Editing a nanobody against a HigA family antidote protein

The target, a HigA family addiction module antidote protein from Verrucomicrobiota, or one domain of it: MLAATPGRILLEEFLEPMGLSQAELARRTGIPASRLTEIIKGRRAITAETALALGIFFNMEAQFWMNLQSHSDLRRAQMEKEIEFRKRIDPLPVAAVAENQVEYNS

The starting nanobody: EVQLVESGGGLVQPGRSLTLSCAASGFAVSNSFSGWYRQAPGKQRELVAAIVDGFPIYADSVKGRFTISRDNAKNSIYLQMNSLRPEDTALYYCAALDFYSPDGFSYWGQGTQVTVSS

The predicted pose of the binder on its target:
């Protein structure tokens, strides 16, 4: 199960602290209210168009929203498929997974 | 278990600078949406700055004066606060949402007080 979705971040870290309703956000951005509801409930991804609208409205880089979505998608795939994929996919032999794990910033 | 420990708050004169630090344990800050919130007496808590994958966001009131950064090797998040004003007086909280947390909870520190007094 995804623990952190972009919709949860939008709701809890932006809308709730600002006292801004989903309806007001929809009105101000032109994003359909039903789409915002689905995003917040984790049923719909933030697309680039939506990320751009949110970026403009909140006066921030749209890439912030795309990165949140990318992390969410990868986490979901890991939870659902990683064990299965590890059973059937053999890593290409390479010289350097030399450190015992990736650095904190990777 | 997750902990966020803030430090660096204090009493300073207007126009001066402070650096807040937040040491994280129990998760990697590189895998998080994390940053700083503040709450002044009688007001709602507000986002000051946050960072995901090197992309910061800032509240309009602090743009150009505050800078968020993180040090993945020290698993820490910093807020450089320049040109401080009395209206920046607040309890400052470090907060993080770990993308890999099974519970999806955001984590909060205890807060560090910043007081800007003329």
């Amino acid at each position: 199960m995804l623990a952190a979705t972009p919709g949860r971040i939008l709701l809890e870290e932006f809308l709730e602290p600002m006292g801004l309703s989903q309806a007001e956000l929809a009105r101000r951005t032109g994003i359909p209210a039903s789409r915002l509801t689905e995003i917040i409930k984790g049923r719909r991804a933030i697309t680039a168009e939506t990320a751009l609208a949110l970026g403009i409205f909140f006066n921030m880089e749209a890439q912030f929203w795309m990165n949140l979505q990318s992390h969410s998608d990868l986490r979901r795939a890991q939870m659902e498929k990683e064990i299965e994929f590890r059973k059937r996919i053999d890593p290409l032999p390479v010289a350097a997974v030399a450190e015992n794990q990736v650095e904190y910033n990777s | 278990e997750v902990q966020l420990v803030e430090s660096g708050g204090g009493l300073v004169q207007p126009g001066r600078s402070l650096t807040l630090s937040c040491a994280a344990s129990g998760f990697a800050v590189s895998n998080s949406f994390s940053g700083w919130y503040r709450q002044a007496p009688g007001k709602q808590r507000e986002l000051v700055a946050a960072i995901v994958d090197g992309f910061p966001i800032y509240a309009d009131s602090v743009k150009g004066r505050f800078t968020i950064s993180r040090d993945n090797a020290k698993n820490s998040i910093y807020l450089q606060m320049n040109s401080l004003r009395p209206e920046d007086t607040a309890l400052y909280y470090c907060a993080a949402l770990d993308f890999y947390s099974p519970d999806g909870f955001s984590y909060w520190g205890q807060g560090t007080q910043v007081t800007v007094s003329s």

The site brings together the target's N-terminal loop, an early helix carrying Arg8, Ile9, Glu13 and Phe14, a loop around Met60, and a helical stretch from Gln63 to Glu80. All structures and binding effects here come from computation, not measurement. Numbering runs sequentially along each chain, without an antibody scheme. Edited residues are always the nanobody's, and the residues they touch are the target's.

1. The first mutant has aspartate in place of Tyr100 and asparagine in place of Ser106, both in CDR3. The starting design has no reliable pose, so neither original residue has assignable contacts. Predicted affinity is essentially unchanged, and the mutant's placement is also uncertain. The starting design stays.

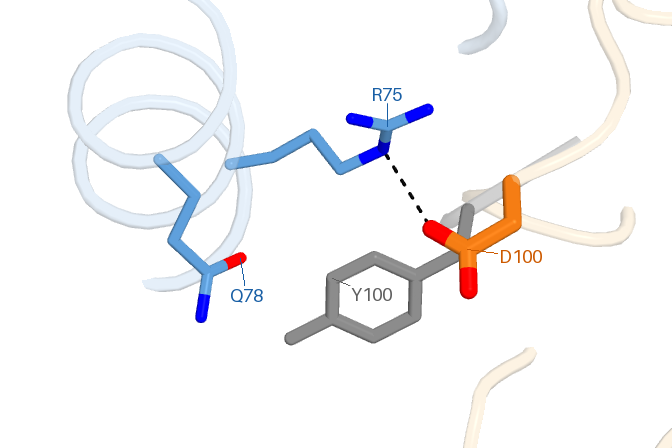
Aspartate in place of Tyr100 near target Arg75 and Gln78, with the old side chain gray, the new one orange and target residues blue. Dashes in these pictures mark polar contacts in a single prediction; a bond that most other predictions lack is treated as absent in the text.

2. Leucine goes in place of Ser106, whose partners are unknown. This makes no real difference to predicted binding and is not kept. A hydrophobic side chain here does not settle the pose.

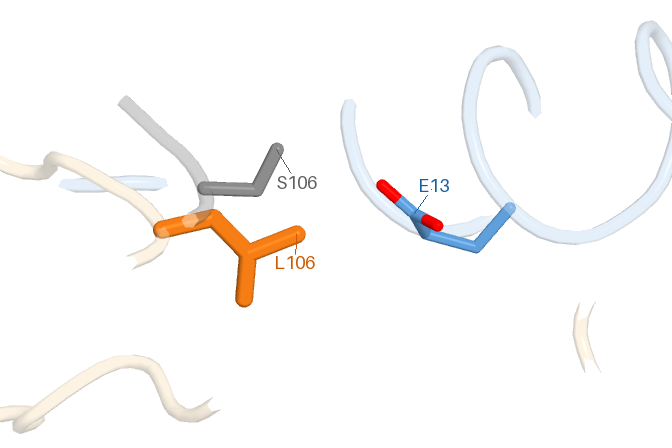
Leucine in place of Ser106, with target Glu13.

3. CDR1 takes tryptophan in place of Ala28 and lysine in place of Phe33, while CDR3 takes tryptophan in place of Gly104 and leucine in place of Ser106. None has defined contacts beforehand. The set is predicted to impair binding and is dropped. Without a dependable pose, there is no structural explanation.

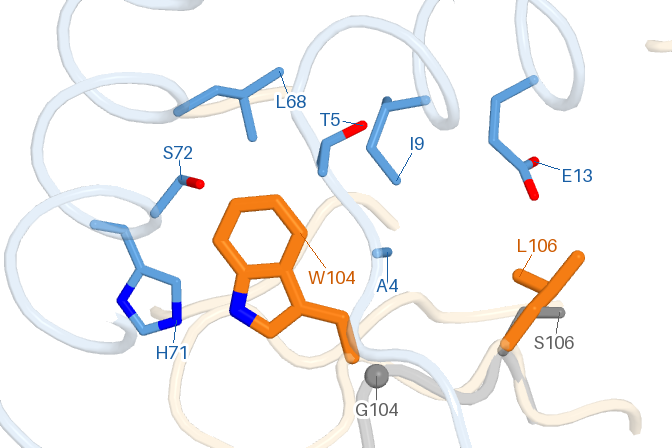
Tryptophan in place of Gly104 and leucine in place of Ser106 near target Ile9, Glu13 and Leu68, with the old binder overlaid on the new pose.

4. This mutant puts lysine in place of Val52 and glutamine in place of both Asp53 and Phe55 in CDR2, plus tryptophan in place of Phe99 in CDR3. The original contacts are again undefined. Predicted affinity decreases, so the starting design remains. The pose is still unresolved, and no single edit can be blamed.

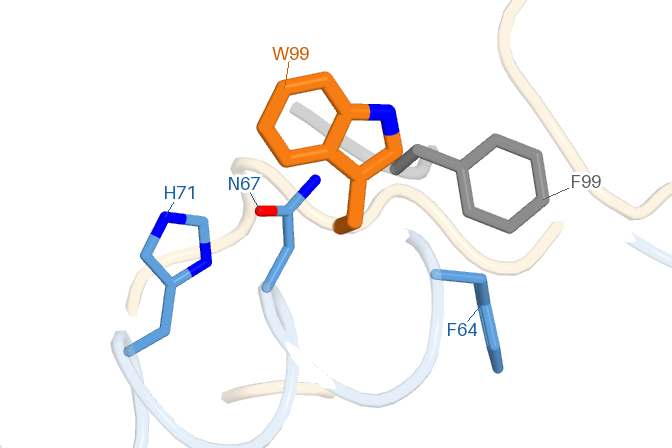
Tryptophan in place of Phe99 near target Phe64, Asn67 and His71, with the old binder overlaid on the new pose.

5. CDR3 receives glutamate in place of Asp98 and aspartate in place of Ser106, neither with known partners. The pair is predicted to improve binding and gives the best design so far. A credible pose emerges, with Glu98 making a backbone-to-backbone hydrogen bond with target Ala4 and Asp106 a salt bridge with target Arg8. Charge pairing, which neither asparagine nor leucine offers at 106, is a plausible reason, though the two edits are not separated.

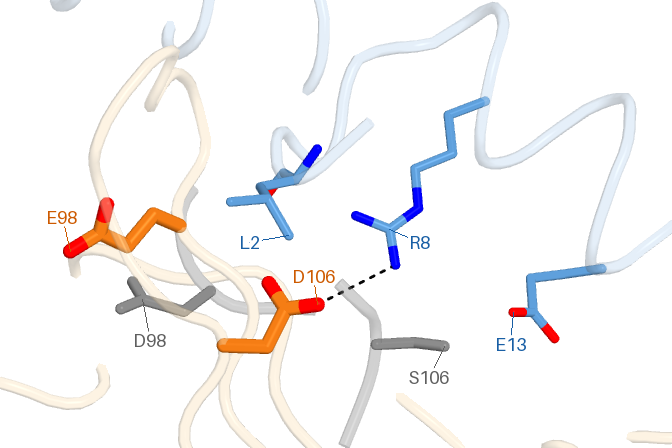
Glutamate in place of Asp98 and aspartate in place of Ser106, with target Leu2, Arg8 and Glu13.

6. Leucine goes in place of Asp53, which hydrogen bonds to target Asn67 and His71, and tyrosine in place of Phe99, which rests against Leu68 and His71. Predicted affinity decreases sharply, and both edits are discarded. The pose becomes uncertain again. Leucine cannot make the aspartate's side-chain hydrogen bonds, a likely cause, although this mutant alone cannot clear the tyrosine.

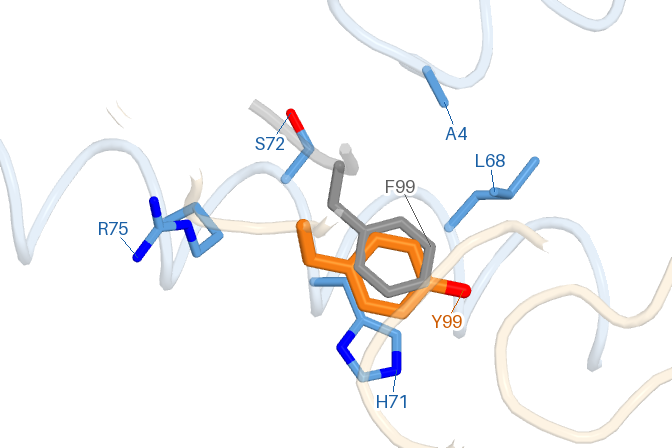
Tyrosine in place of Phe99, overlaid on the earlier pose near target Leu68, His71 and Ser72.

7. In CDR2, isoleucine goes in place of Val52, which touches target Phe64, and glutamate in place of Phe55, which lies across Glu61, Gln63 and Phe64. The combination is predicted to impair binding severely and is rejected. No reliable pose remains. Trading an aromatic ring for a negative charge beside target Glu61 looks costly, but the larger isoleucine may contribute.

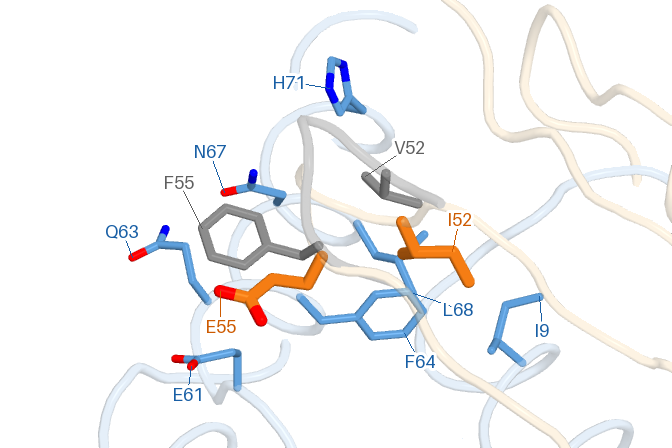
Isoleucine in place of Val52 and glutamate in place of Phe55, overlaid on the earlier pose near target Glu61, Gln63 and Phe64.

8. The single edit is phenylalanine in place of Leu97, a CDR3 residue that only grazes target Ala4 and Arg8. Predicted affinity increases, and the edit is carried forward. Phe97 now lies against Arg8, suggesting that the broad ring fills space the leucine leaves open.

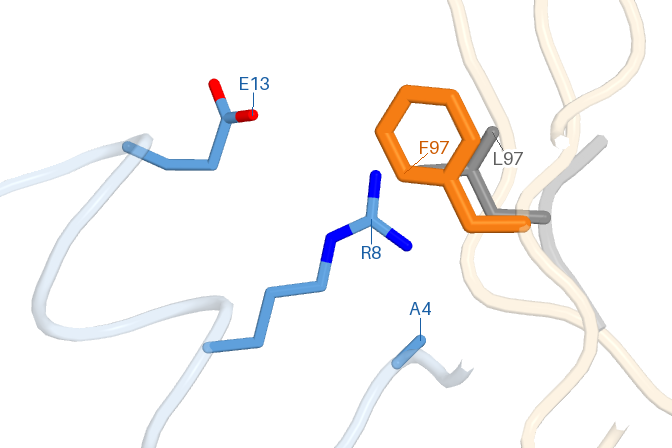
Phenylalanine in place of Leu97, with target Ala4, Arg8 and Glu13.

9. This mutant has leucine in place of Phe33, tryptophan in place of Ile57 in CDR2, leucine in place of Phe99 and alanine in place of Ser101. Beforehand, Phe33 contacts target Ala4, Ile9, Phe64 and Leu68; Ile57 meets Phe14 and Phe64; Phe99 meets Leu68 and His71; and Ser101 brushes Leu2 and Ala3. Together the edits are predicted to improve binding, and all are kept. Trp57 spans target Phe14, Met18 and Met60, the leucines retain their predecessors' partners except Ala4, and Ala101 skims Ala3 and Met79. The nanobody's CDR2 gains packing against Phe64 and Asn67, while its Tyr37 loses packing with Glu13, Phe97 leaves Arg8, and Glu98 loses its Ala4 bond. Closer CDR2 packing may outweigh those losses, but no edit is isolated.

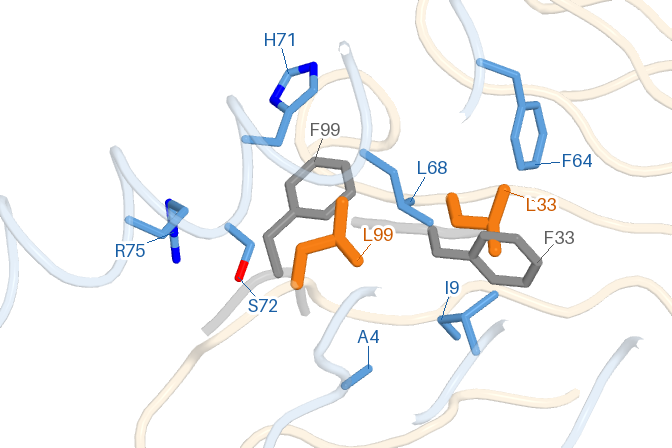
Leucine in place of both Phe99 and Phe33, with target Ile9, Phe64, Leu68 and His71.

10. Methionine goes in place of Ser34, a CDR1 residue with no steady contact, and tyrosine in place of Leu99, which touches target Leu68 and His71. Predicted affinity increases, making this the best design so far. Tyr99 keeps both partners, packs against Ser72 and hydrogen bonds to it through its own backbone. Nanobody Tyr100 reaches Met79, Ala101 pairs backbones with Ala4, and Val52 takes over the Leu68 contact from Leu33. Tyrosine may seat CDR3 better, which points to the Asp53 edit as the trouble in mutant 6. Met34 has no steady partner but could help indirectly.

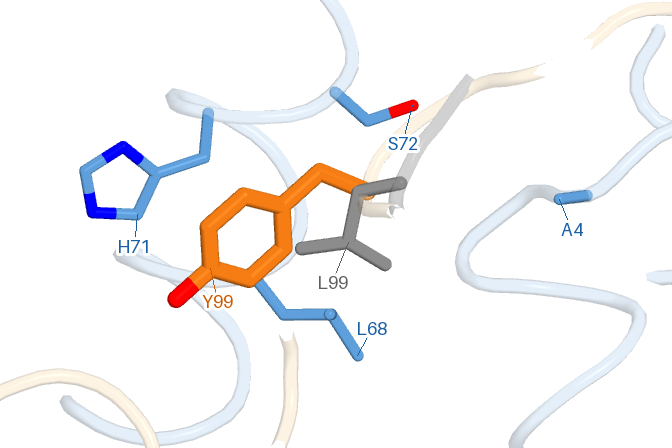
Tyrosine in place of Leu99, with target Ala4, Leu68, His71 and Ser72.

11. Glutamate goes in place of Trp57, which now rests on target Phe14 and Met60. There is a large decrease in predicted affinity, so tryptophan stays. The mutant cannot be placed reliably, probably because a charged group suits this hydrophobic patch poorly.

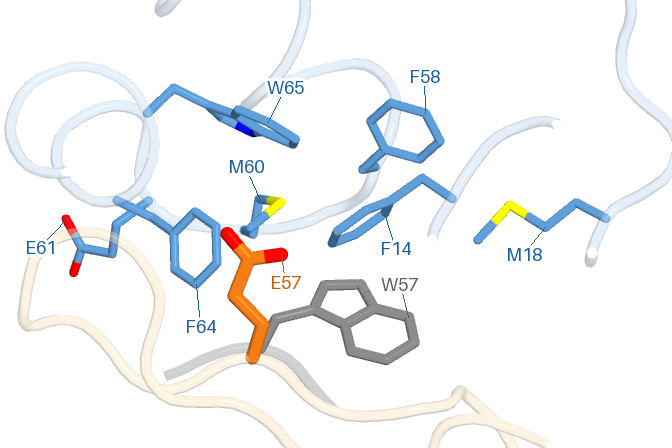
Glutamate in place of Trp57, overlaid on the earlier pose near target Phe14, Met18 and Met60.

12. Here phenylalanine goes in place of Trp57, on target Phe14 and Met60, and methionine in place of Gly104, whose backbone hydrogen bonds to Arg8. Predicted binding holds about level, and neither edit is adopted. Phe57 keeps both partners, and Met104 packs against Arg8 instead of bonding to it. Nanobody Leu47 gains Phe14, while Tyr99 loses its Ser72 packing. A smaller aromatic ring seems adequate at 57, at least in this pairing.

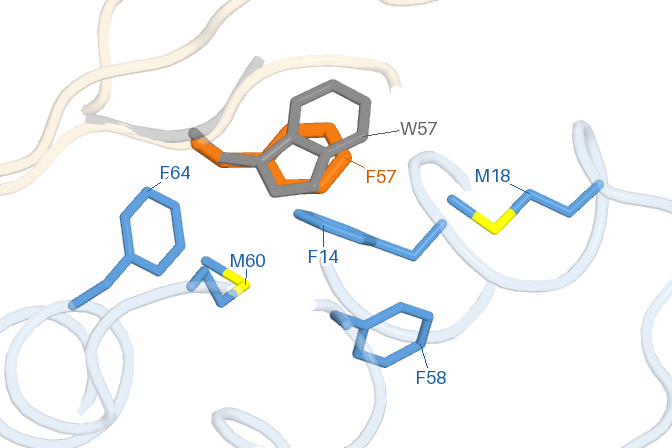
Phenylalanine in place of Trp57, with target Phe14, Met18 and Met60.

13. CDR3 takes phenylalanine in place of Tyr99, glycine in place of Tyr100, serine in place of Ala101 and glutamate in place of Phe105. Tyr99 engages target Leu68, His71 and Ser72; Tyr100 covers Thr5, Ser72, Arg75, Arg76 and Met79; Ala101 bonds to Ala4; and Phe105 grazes Met1 and Arg8. The mutant is predicted to impair binding and is set aside. Phe99 loses Ser72, Gly100 and Ser101 make only glancing contacts, and Glu105 has no steady partner, although nanobody Leu33 regains Leu68. Losing Tyr100's broad surface and the backbone bonds probably explains the decline.

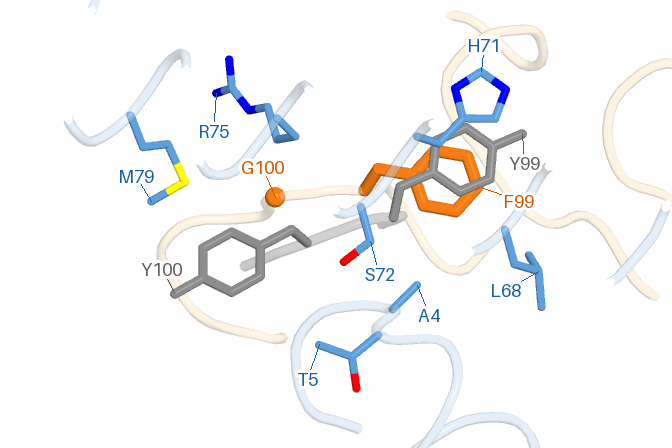
Phenylalanine in place of Tyr99 and glycine in place of Tyr100, with target Leu68, Ser72, Arg75 and Met79.

14. Methionine goes in place of Phe105, which lightly touches target Met1 and Arg8. Predicted affinity hardly moves, and the best design so far stands. Met105 finds no steady partner, while nanobody Leu33 gains Leu68 and Tyr99 loses its Ser72 packing. Position 105 appears peripheral.

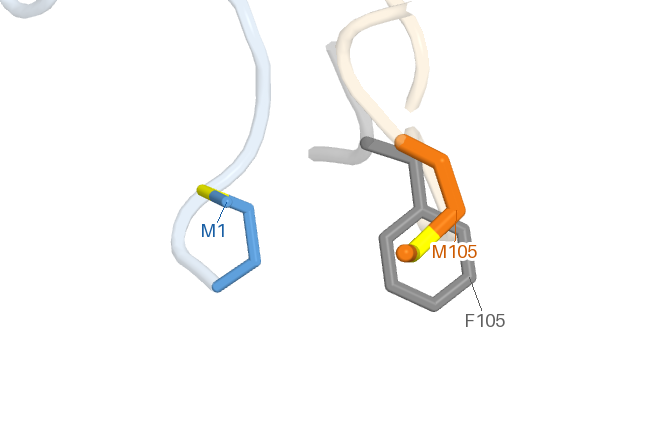
Methionine in place of Phe105, with target Met1.

15. The edits are threonine in place of Ala28, which has no steady contact, and isoleucine in place of Phe55, which covers target Glu61, Gln63, Phe64 and Asn67. Predicted affinity decreases, and neither is kept. Ile55 no longer reaches Asn67, and nanobody Tyr99 loses its Ser72 packing, though Trp57 gains Phe64. A flat ring probably covers this end of the helix better than a branched chain, but an effect of Thr28 is not excluded.

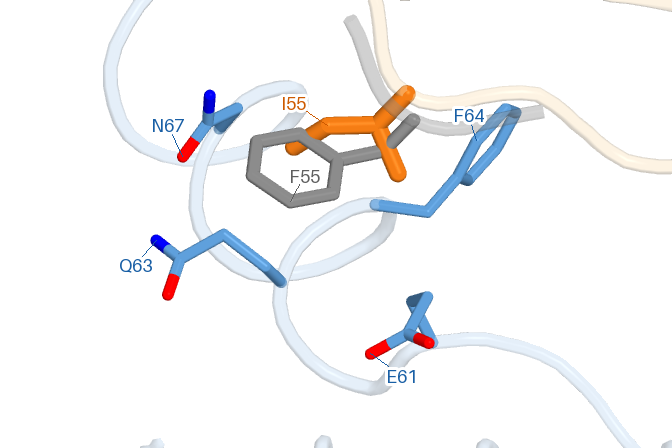
Isoleucine in place of Phe55, with target Glu61, Gln63, Phe64 and Asn67.

16. Glycine goes in place of Asp53, the hydrogen-bond partner of target Asn67 and His71, and serine in place of Ala101, which pairs backbones with Ala4. These edits are predicted to impair binding greatly and are dropped. As in mutant 6, the pose becomes unreliable when Asp53 goes. That suggests its polar contacts anchor the interface, although both mutants carry a second edit.

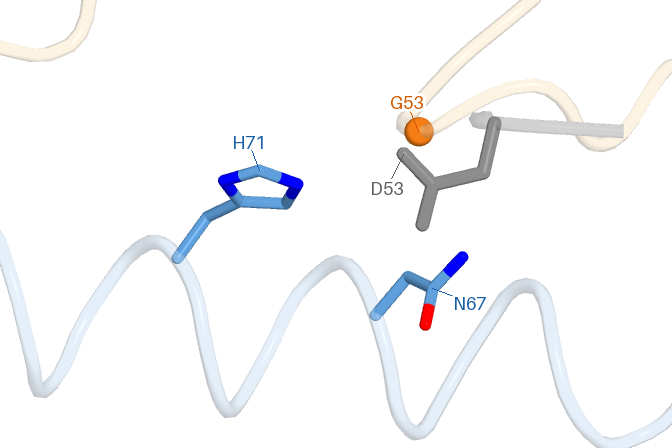
Glycine in place of Asp53, with target Asn67 and His71.

17. CDR3 receives isoleucine in place of both Ala101 and Pro102, phenylalanine in place of Asp103 and tryptophan in place of Phe105. Ala101 bonds to target Ala4, Pro102 rests on Met79, and the other two skim the region around Met1. Predicted affinity decreases, so the set is discarded. The new residues make glancing contacts at most, and nanobody Tyr99 loses Ser72 entirely, while Tyr100 gains Ala3. Extra bulk and the loss of proline may distort the loop.

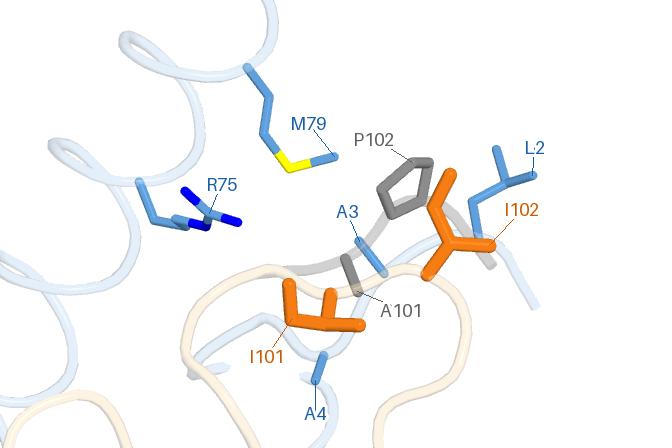
Isoleucine in place of both Ala101 and Pro102, with target Leu2, Ala3, Ala4 and Met79.

18. Histidine goes in place of Tyr99, which sits against target Leu68, His71 and Ser72. Predicted affinity decreases steeply, and tyrosine is retained. His99 loses those contacts and takes over the Ala4 backbone bond from nanobody Ala101, while Tyr100 loses Arg76 and Met79. Since phenylalanine, leucine and tyrosine can all pack here, histidine is probably too polar for the surface around target Leu68.

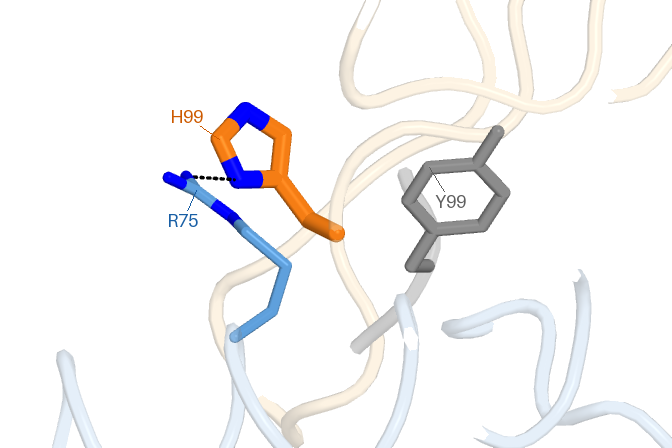
Histidine in place of Tyr99 near target Arg75, with the old binder overlaid on the new pose.

19. This mutant has tryptophan in place of Leu33, alanine in place of Trp57, leucine in place of Tyr99 and glycine in place of Tyr100. Leu33 touches target Ile9 and Phe64, Trp57 touches Phe14 and Met60, and the tyrosines line the helix from Leu68 to Met79. The combination is predicted to impair binding strongly and is rejected. The pose shifts, putting Trp33 on Leu2 and Leu68, Ala57 on Phe64 and Leu99 on Leu68 and Ser72, with Gly100 bonded to Ala4's backbone. Nanobody Tyr37 and Phe97 lose Glu13 and Phe55 loses Asn67, while Leu47 meets Glu13 and Lys63 bonds to Phe58's backbone. Removing aromatic packing while adding bulk at 33 plausibly displaces the nanobody.

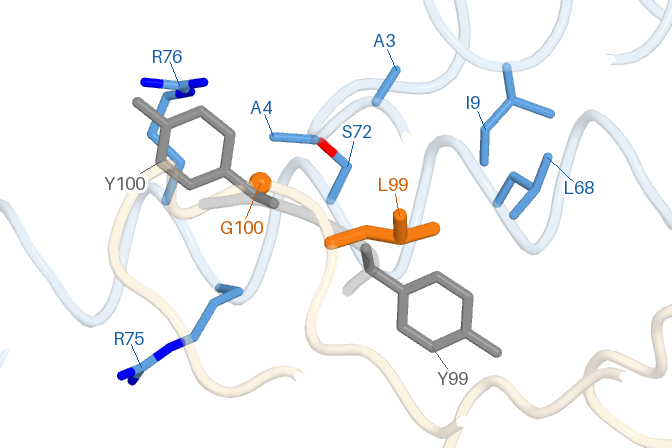
Leucine in place of Tyr99 and glycine in place of Tyr100, with target Ala4, Leu68, Ser72 and Arg75.

The best design overall is mutant 10, which carries Leu33, Met34, Trp57, Phe97, Glu98, Tyr99, Ala101 and Asp106 from mutants 5, 8, 9 and 10. Its interface is modelled with confidence, and its predicted affinity is far above that of the start.

Its sequence: EVQLVESGGGLVQPGRSLTLSCAASGFAVSNSLMGWYRQAPGKQRELVAAIVDGFPWYADSVKGRFTISRDNAKNSIYLQMNSLRPEDTALYYCAAFEYYAPDGFDYWGQGTQVTVSS

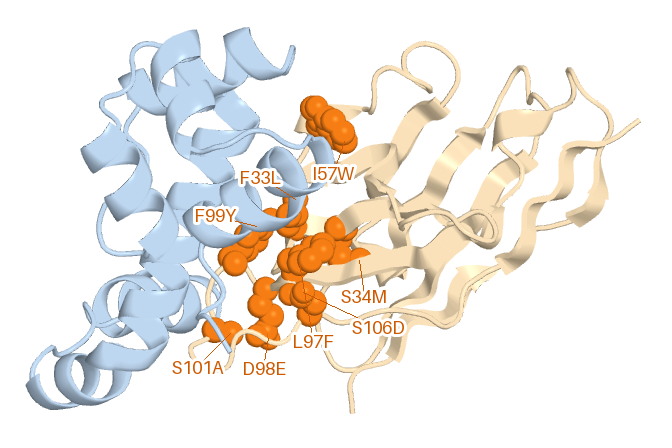
The whole final complex, with the target pale blue, the nanobody pale orange and side chains that differ from the start as orange spheres.

The predictions favor a binder that covers this target's hydrophobic surface and satisfies the polar groups beside it. Nanobody Leu33, Ala50 and Val52 supply modest aliphatic side chains around target Phe64. Aromatic rings suit position 55, over the start of that helix, and position 57, against target Phe14 and Met60, where tryptophan or phenylalanine appears to serve. Aspartate at 53 provides hydrogen bonds to target Asn67 and His71.

In CDR3, the predictions favor phenylalanine at 97, which ends up against target Ile9 and Glu13, and tyrosines at 99 and 100 along the Leu68 to Met79 stretch. The compact Ala101, Pro102 and Gly104 go with backbone bonds to target Ala4 and Arg8 and packing on Met79. Aspartate at 106 pairs with target Arg8, though it lies close to the like charges of Glu12 and Glu13. Framework Tyr37 and Lys63 add hydrogen bonds to target Glu13 and the backbone of Asn59, and position 105 tolerates methionine.

The clearest things to avoid, each computed as a single edit, are glutamate at 57 and histidine at 99. Combined edits also argue against removing Asp53, giving up the rings at 55 and 100, or crowding positions 101 to 103 with bulky side chains.